Mutating a minibinder against a winged helix-turn-helix protein

The target is a winged helix-turn-helix domain-containing protein from Arcobacteraceae.

Target sequence: MYENENEITLTKSERNLLFLLLNNRGKKITHNQIEEFVYSGVAKTSVAIRTLIKRLRAKLPKDTIKNILDEGYYIK

Starting binder: MSMSEDEKSMARQTVLKFLSEAGPASPEIRRLSERALRLIDSGSPEDERAALKIIMLLFKLQLEIEKNQ

Computed backbone of the complex, before any changes:
Amino acid sequence: MYENENEITLTKSERNLLFLLLNNRGKKITHNQIEEFVYSGVAKTSVAIRTLIKRLRAKLPKDTIKNILDEGYYIK
Amino acid sequence: MSMSEDEKSMARQTVLKFLSEAGPASPEIRRLSERALRLIDSGSPEDERAALKIIMLLFKLQLEIEKNQ
């Protein structure tokens, strides 16, 4: 299956988002923090950020990334 | 793939957190964490890819430990 080899492969943005979440477990990560640490301060739409979260979620165990408040994320 | 110095710094921080949270009772996590740090510092794209795979394994192992606590 084509998908099996892609389960481990992370893009640069996915890697940096994962590191941001793992380095801040239990703390809310905001849209602005994702722009700052994943995209080097480049503005991104909410759709782009949600798409990145969705892609990373697909590569992690179920229910790893939690939502908190509107557009907040964390790993417990 | 090639990791920037900023990415390497974040990756090292992540691995060091796994190492500190595992404590001395988790020798497998310690060995894997130390290997990941060496691979990040190697600078070759192949070693960086291997380090990322180890980081994913470490995270999954940590989650399993937490489920049993």
């Amino acid at each position: 299956m084509y998908e099996n080899e892609n389960e481990i492969t992370l893009t640069k943005s996915e890697r940096n988002l994962l590191f941001l979440l793992l380095n801040n477990r239990g703390k809310k990560i905001t849209h602005n923090q994702i722009e700052e640490f994943v995209y080097s301060g480049v503005a991104k739409t909410s759709v782009a950020i949600r798409t990145l979260i969705k892609r990373l979620r697909a590569k992690l165990p179920k229910d790893t990334i939690k939502n908190i408040l509107d557009e907040g994320y964390y790993i417990k | 793939m090639s990791m920037s110095e900023d990415e390497k710094s974040m990756a090292r921080q992540t691995v060091l957190k796994f190492l500190s949270e595992a404590g001395p009772a988790s020798p497998e996590i310690r060995r894997l964490s130390e290997r990941a740090l060496r691979l990040i510092d190697s600078g070759s794209p192949e070693d960086e890819r291997a380090a990322l795979k180890i980081i994913m394994l470490l995270f999954k192992l940590q989650l399993e430990i937490e489920k049993n606590q």

All structures and outcomes here are computed, not measured, and real binding may differ.

Round 1. The binder received Glu7→Tyr and Ala11→Ile in helix 1, and Leu52→Phe in helix 3. Glu7 had formed a salt bridge with target Arg15, while Ala11 and Leu52 lay against target Phe19. The variant was predicted to perform far worse than the starting design, which remained the working design. Tyr7 hydrogen-bonded to Arg15, and all three new side chains touched Phe19. Lost charge pairing, crowding around that ring, or both may have been responsible.

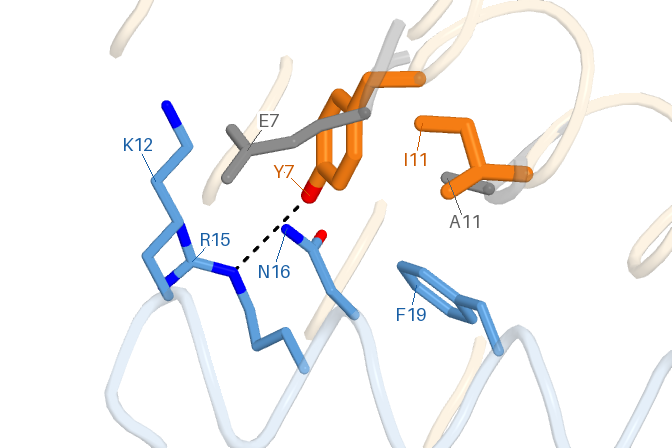
Glu7→Tyr and Ala11→Ile near target Arg15 and Phe19, with old side chains gray, new ones orange and target residues blue. Here and below, any dashes link polar atoms that lie close in one sampled model; the text counts only contacts that most of the models share.

Round 2. Gln13→Lys and Lys17→Leu changed two helix 1 neighbors of target Asn23, to which Gln13 had hydrogen-bonded. Glu66→Gln in helix 3 replaced the salt-bridge partner of target Arg25. Next to the working design, modelled binding was much weaker. Lys13 and Leu17 still touched Asn23, but the hydrogen bond from position 13 was gone. Neutral Gln66 only hydrogen-bonded to Arg25, probably a poorer match for that positive side chain.

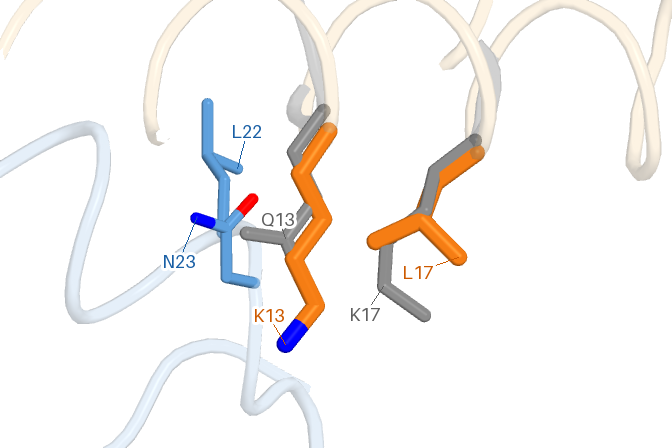
Lys17→Leu and Gln13→Lys beside target Leu22 and Asn23.

Round 3. Glu7→Gln removed the charge facing target Arg15. It came with Phe59→Asn and Lys60→Leu in helix 3, where Phe59 had rested against target Leu22, Thr64 and Ile75, and Lys60 against target Pro61. Expected affinity fell sharply. The variant could not be placed reliably on the target, so its contacts are unknown. Giving up a salt bridge and putting a small polar residue on a largely nonpolar patch were both plausible costs.

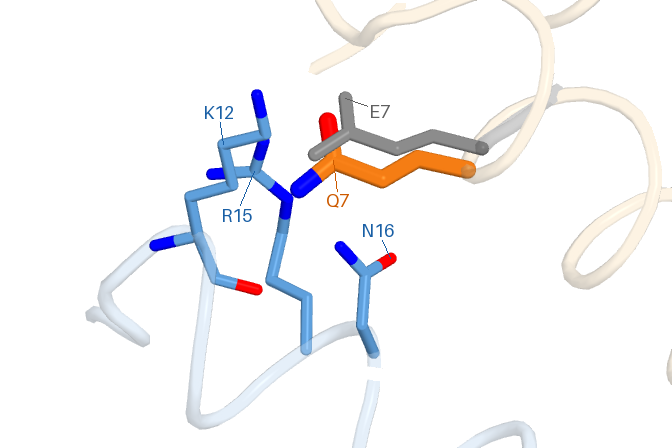
Glu7→Gln near target Lys12, Arg15 and Asn16, with the variant laid onto the earlier design's pose.

Round 4. Met1→Tyr changed the binder's N-terminal residue, which had leaned on target Arg15, and Gln13→Met replaced the amide bonded to target Asn23. This variant was predicted to do worse than the working design. Both new residues kept those neighbors, but methionine could not reproduce the hydrogen bond, which may explain the decline.

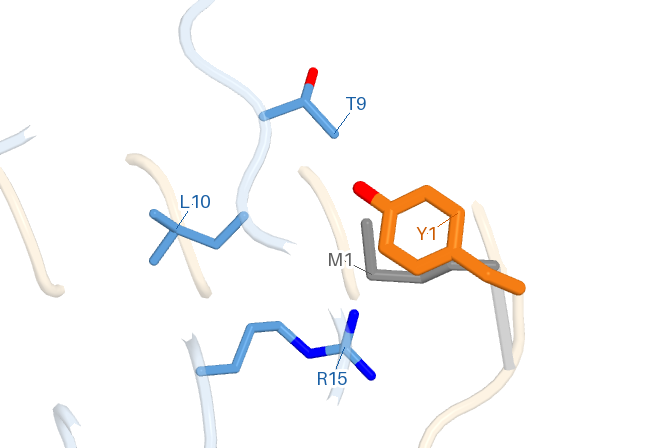
Met1→Tyr near target Thr9, Leu10 and Arg15.

Round 5. Ala11→Gln and Leu52→Met altered two binder residues flanking target Phe19, with Leu52 also touching target Arg15. Computed binding was far weaker than the working design's. Both still met Phe19, and Met52 reached target Leu10, but binder Glu7 lost contact with target Asn16, and Met1 with Arg15. The larger residue at 11 may have nudged the start of helix 1 away.

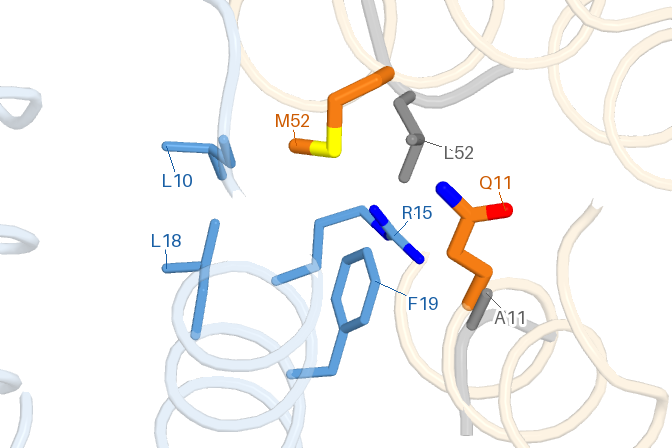
Leu52→Met and Ala11→Gln among target Leu10, Arg15, Leu18 and Phe19.

Round 6. Helix 3 took Met56→Phe and Glu66→Leu. Met56 had touched target Leu60, and Glu66 had paired with target Arg25. Predicted affinity dropped steeply. Phe56 added target Ile8, but binder Phe59 and Lys60 came away from target Ile75 and Pro61, respectively, suggesting that the ring shifted the helix. Leu66 only grazed Arg25, and a new salt bridge to it from binder Glu21 apparently did not make up the losses.

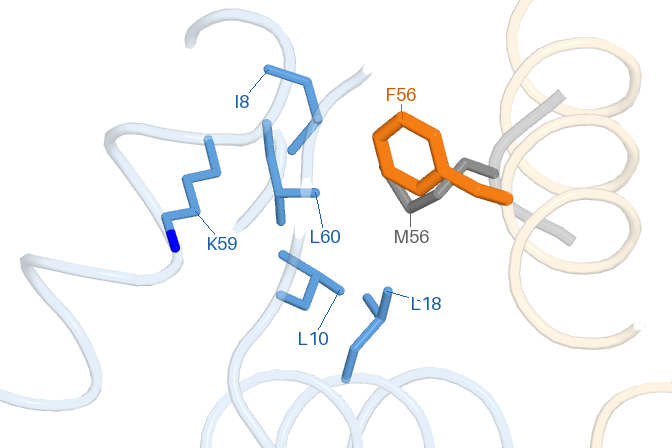
Met56→Phe near target Ile8, Leu10 and Leu60.

Round 7. Glu7→Ala, Ala11→Val and Glu21→Gln all fell in helix 1. Glu7 had engaged target Arg15 and Asn16, Ala11 had faced target Phe19, and Glu21 had no stable contact. The variant performed far worse than the working design in the prediction. Ala7 hardly reached either partner, Val11 stayed against Phe19, and Gln21 remained free. The missing salt bridge and the branched side chain at 11 were again the likely causes.

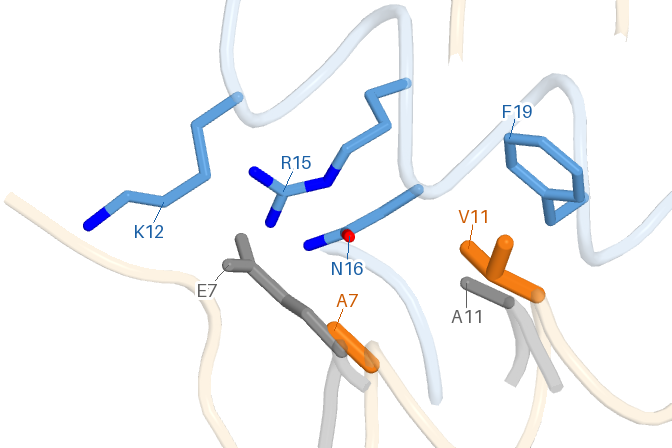
Glu7→Ala and Ala11→Val near target Arg15, Asn16 and Phe19.

Round 8. Ala11→Ile, facing target Phe19, was combined with Lys17→Arg, beside target Asn23. Compared with the working design, it was expected to bind much more weakly. Both contacts survived, though binder Met1 left target Arg15. Since lysine to arginine preserves charge, bulk at 11 seemed the likelier problem, but the contacts did not settle it.

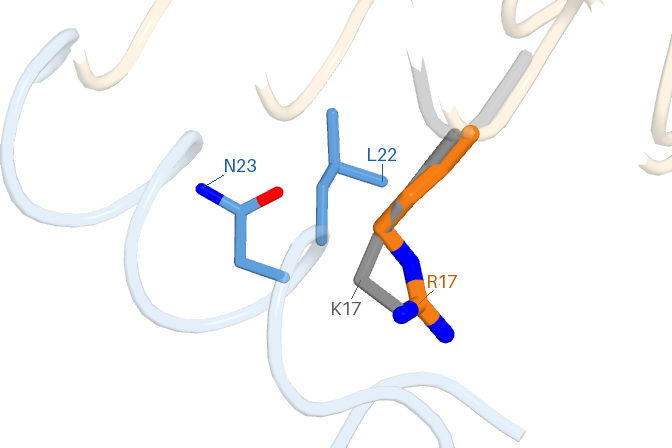
Lys17→Arg next to target Leu22 and Asn23.

Round 9. Arg35→Lys in helix 2 and Lys53→Glu in helix 3 changed residues with no lasting target contact, while Glu66→Asp shortened the acid paired with target Arg25. Computed affinity decreased. Asp66 kept the salt bridge, and positions 35 and 53 stayed clear of the target, but binder Lys60 lost target Pro61. The shorter reach or the charge reversal at 53 may have mattered.

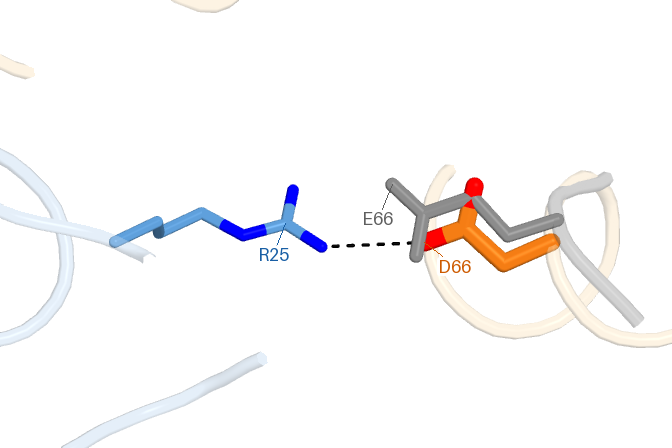
Glu66→Asp opposite target Arg25.

Round 10. Gln13→Arg replaced a hydrogen-bond partner of target Asn23, and Leu63→Gly removed a helix 3 side chain lying against target Pro61. Modelled performance was far below the working design's. Arg13 only brushed Asn23, and Gly63 had no steady contact. Binder Glu66 lost its salt bridge to target Arg25, although binder Phe59 and Gln62 now met that arginine. Glycine favors helices poorly and may have loosened this end of the binder.

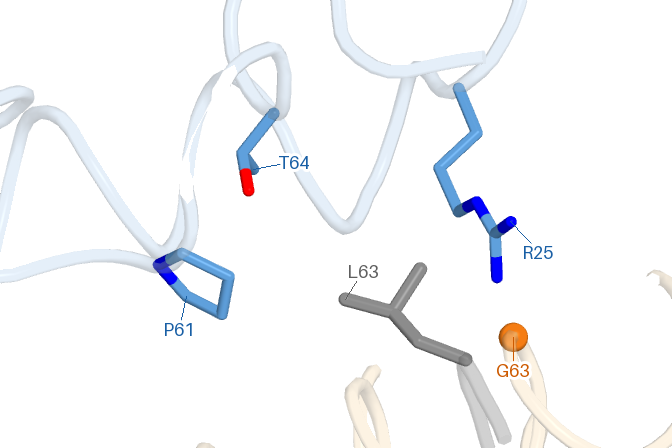
Leu63→Gly near target Arg25, Pro61 and Thr64.

Round 11. Met1→Ile and Glu7→Arg changed two neighbors of target Arg15, and Lys53→Ser a residue with no steady contact. The variant was predicted to bind far more weakly than the working design. Neither Ile1 nor Ser53 engaged the target. Arg7 sat close to Arg15, probably turning attraction into repulsion.

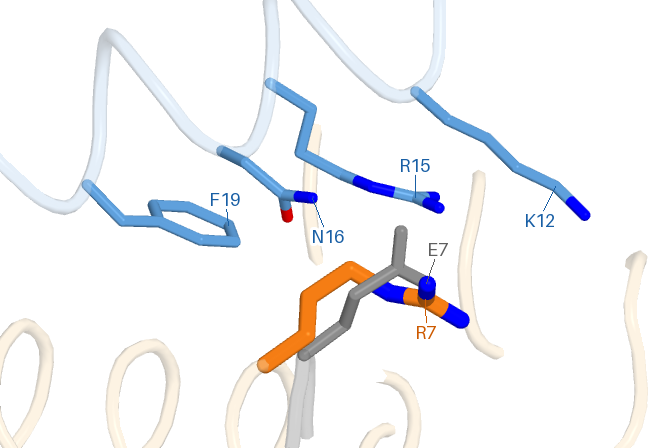
Glu7→Arg near target Lys12, Arg15 and Asn16.

Round 12. Helix 1 received Asp6→Glu, Thr14→Ala and Glu21→Ala. Of the three, only Thr14 had held a steady contact, touching target Phe19 and Leu22 and hydrogen-bonding to target Asn23 through both side chain and backbone. Expected affinity rose, and this variant became the working design. Ala14 kept only the backbone bond, and positions 6 and 21 stayed free. Binder Phe18 now reached Leu22, and binder Gln62 hydrogen-bonded to target Arg25. The smaller residue may have let the helix settle against the target, although no mutation was tested alone.

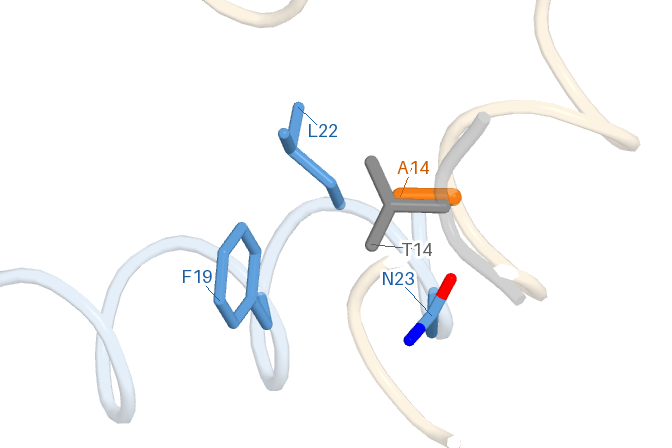
Thr14→Ala beside target Phe19, Leu22 and Asn23.

Round 13. Phe18→Met replaced the helix 1 ring on target Leu22. Leu63→Tyr enlarged a residue that by now only skimmed target Arg25, Pro61 and Thr64. The variant was predicted to perform far worse than the working design. Tyr63 lay against Pro61 and hydrogen-bonded to the backbone of target Lys62, but Met18 lost Leu22, and binder Gln62 lost its bond to Arg25. Those losses probably outweighed the gains.

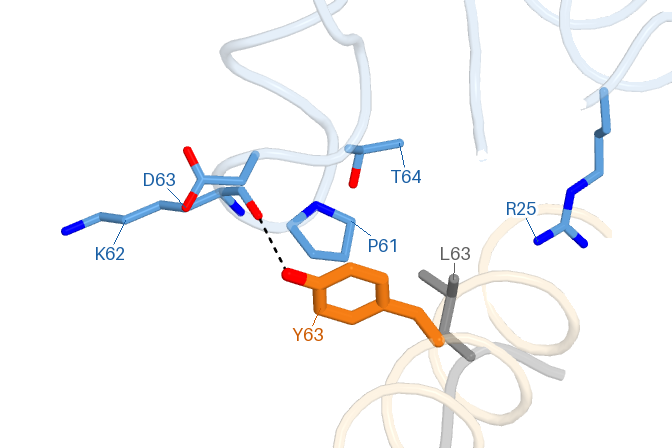
Leu63→Tyr near target Arg25, Pro61, Lys62 and Thr64.

Round 14. Ser4→Asn changed an N-terminal loop residue with no stable contact. Leu52→Val shortened a side chain then touching target Leu10, Arg15 and Phe19. Modelled binding was stronger than the working design's, and both mutations were carried forward. Asn4 stayed free, while Val52 kept Leu10 and Arg15 but released Phe19. Binder Met56 gained Leu10, and binder Glu7 hydrogen-bonded to target Asn16. Less bulk near Phe19 may have let both helices fit better, although Asn4 could have contributed.

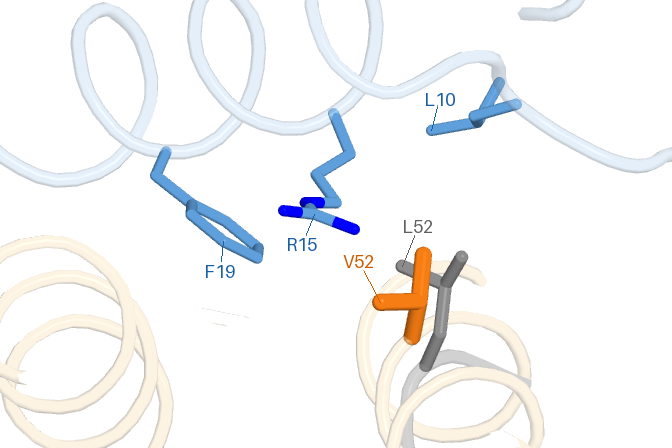
Leu52→Val near target Leu10, Arg15 and Phe19.

Round 15. Ala11→His, facing target Phe19, came with Leu57→Val, a helix 3 position without steady target contact. Predicted affinity fell a long way. Val57 stayed clear, and His11 touched Phe19 and hydrogen-bonded to target Arg15. However, binder Met3 lost Phe19, Met56 lost target Leu10, and Gln62 lost its bond to target Arg25. The histidine may have wedged the surfaces apart.

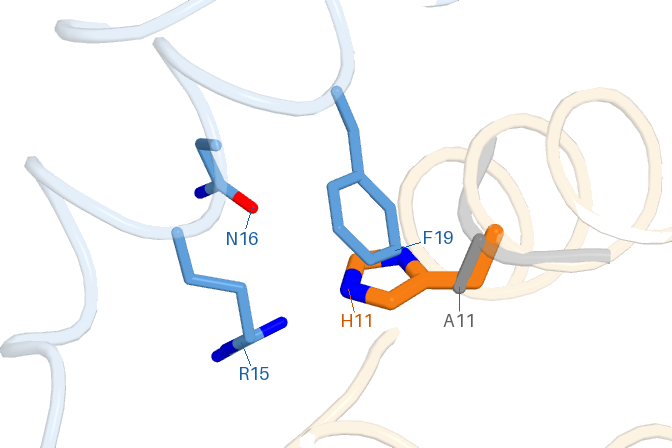
Ala11→His near target Arg15, Asn16 and Phe19.

Round 16. Ala11→Leu again changed the residue facing target Phe19, and Lys53→Arg replaced one that just grazed target Ile8. Computed performance was far worse than the working design's. Leu11 touched Phe19, Arg53 had no stable contact, and binder Phe18 lost target Leu22. This was again consistent with too little room at 11.

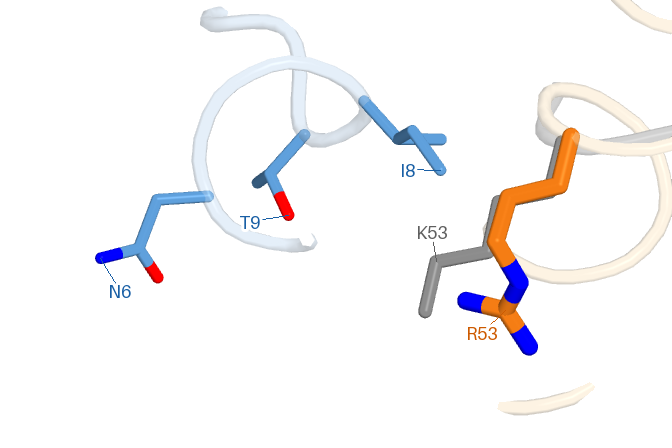
Lys53→Arg near target Asn6, Ile8 and Thr9.

The best design came from round 14 and carried Ser4→Asn, Asp6→Glu, Thr14→Ala, Glu21→Ala and Leu52→Val. It was predicted to bind better than the start, with a confidently modelled interface.

Final binder: MSMNEEEKSMARQAVLKFLSAAGPASPEIRRLSERALRLIDSGSPEDERAAVKIIMLLFKLQLEIEKNQ

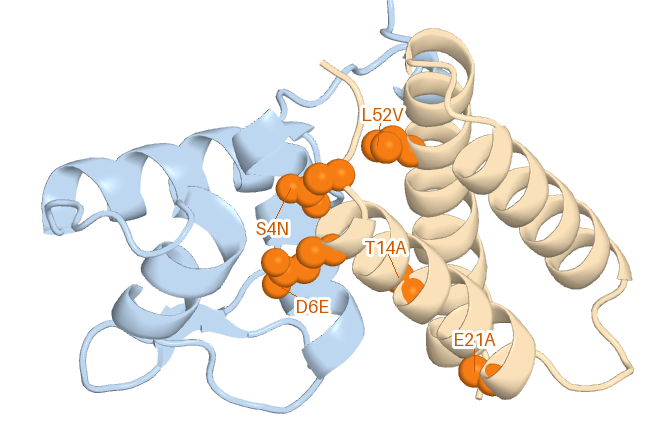
The final complex, with the target pale blue, the binder pale orange and side chains that differ from the start as orange spheres.

Every round combined mutations, so the preferences at single positions are inferences. The predictions favored a glutamate at each end of the interface: binder Glu7 against target Lys12 and Arg15, and binder Glu66 against target Arg25, supported by binder Gln62. Between them, they favored nonpolar cover, with binder Met10 and Ile55 on target Phe19, Phe18 and Phe59 on target Leu22, Met56 on target Leu10, and Leu63 on target Pro61. Target Asn23 was best served by binder Gln13 and backbone hydrogen bonds from positions 10 and 14.

Around target Phe19, the predictions favored small side chains: alanine at binder positions 11 and 14, and valine at 52. They argued against enlarging position 11, neutralizing either glutamate, reversing the charge at 7, or putting glycine at 63. Extra contacts from a bigger residue repeatedly came with losses elsewhere and weaker predicted binding.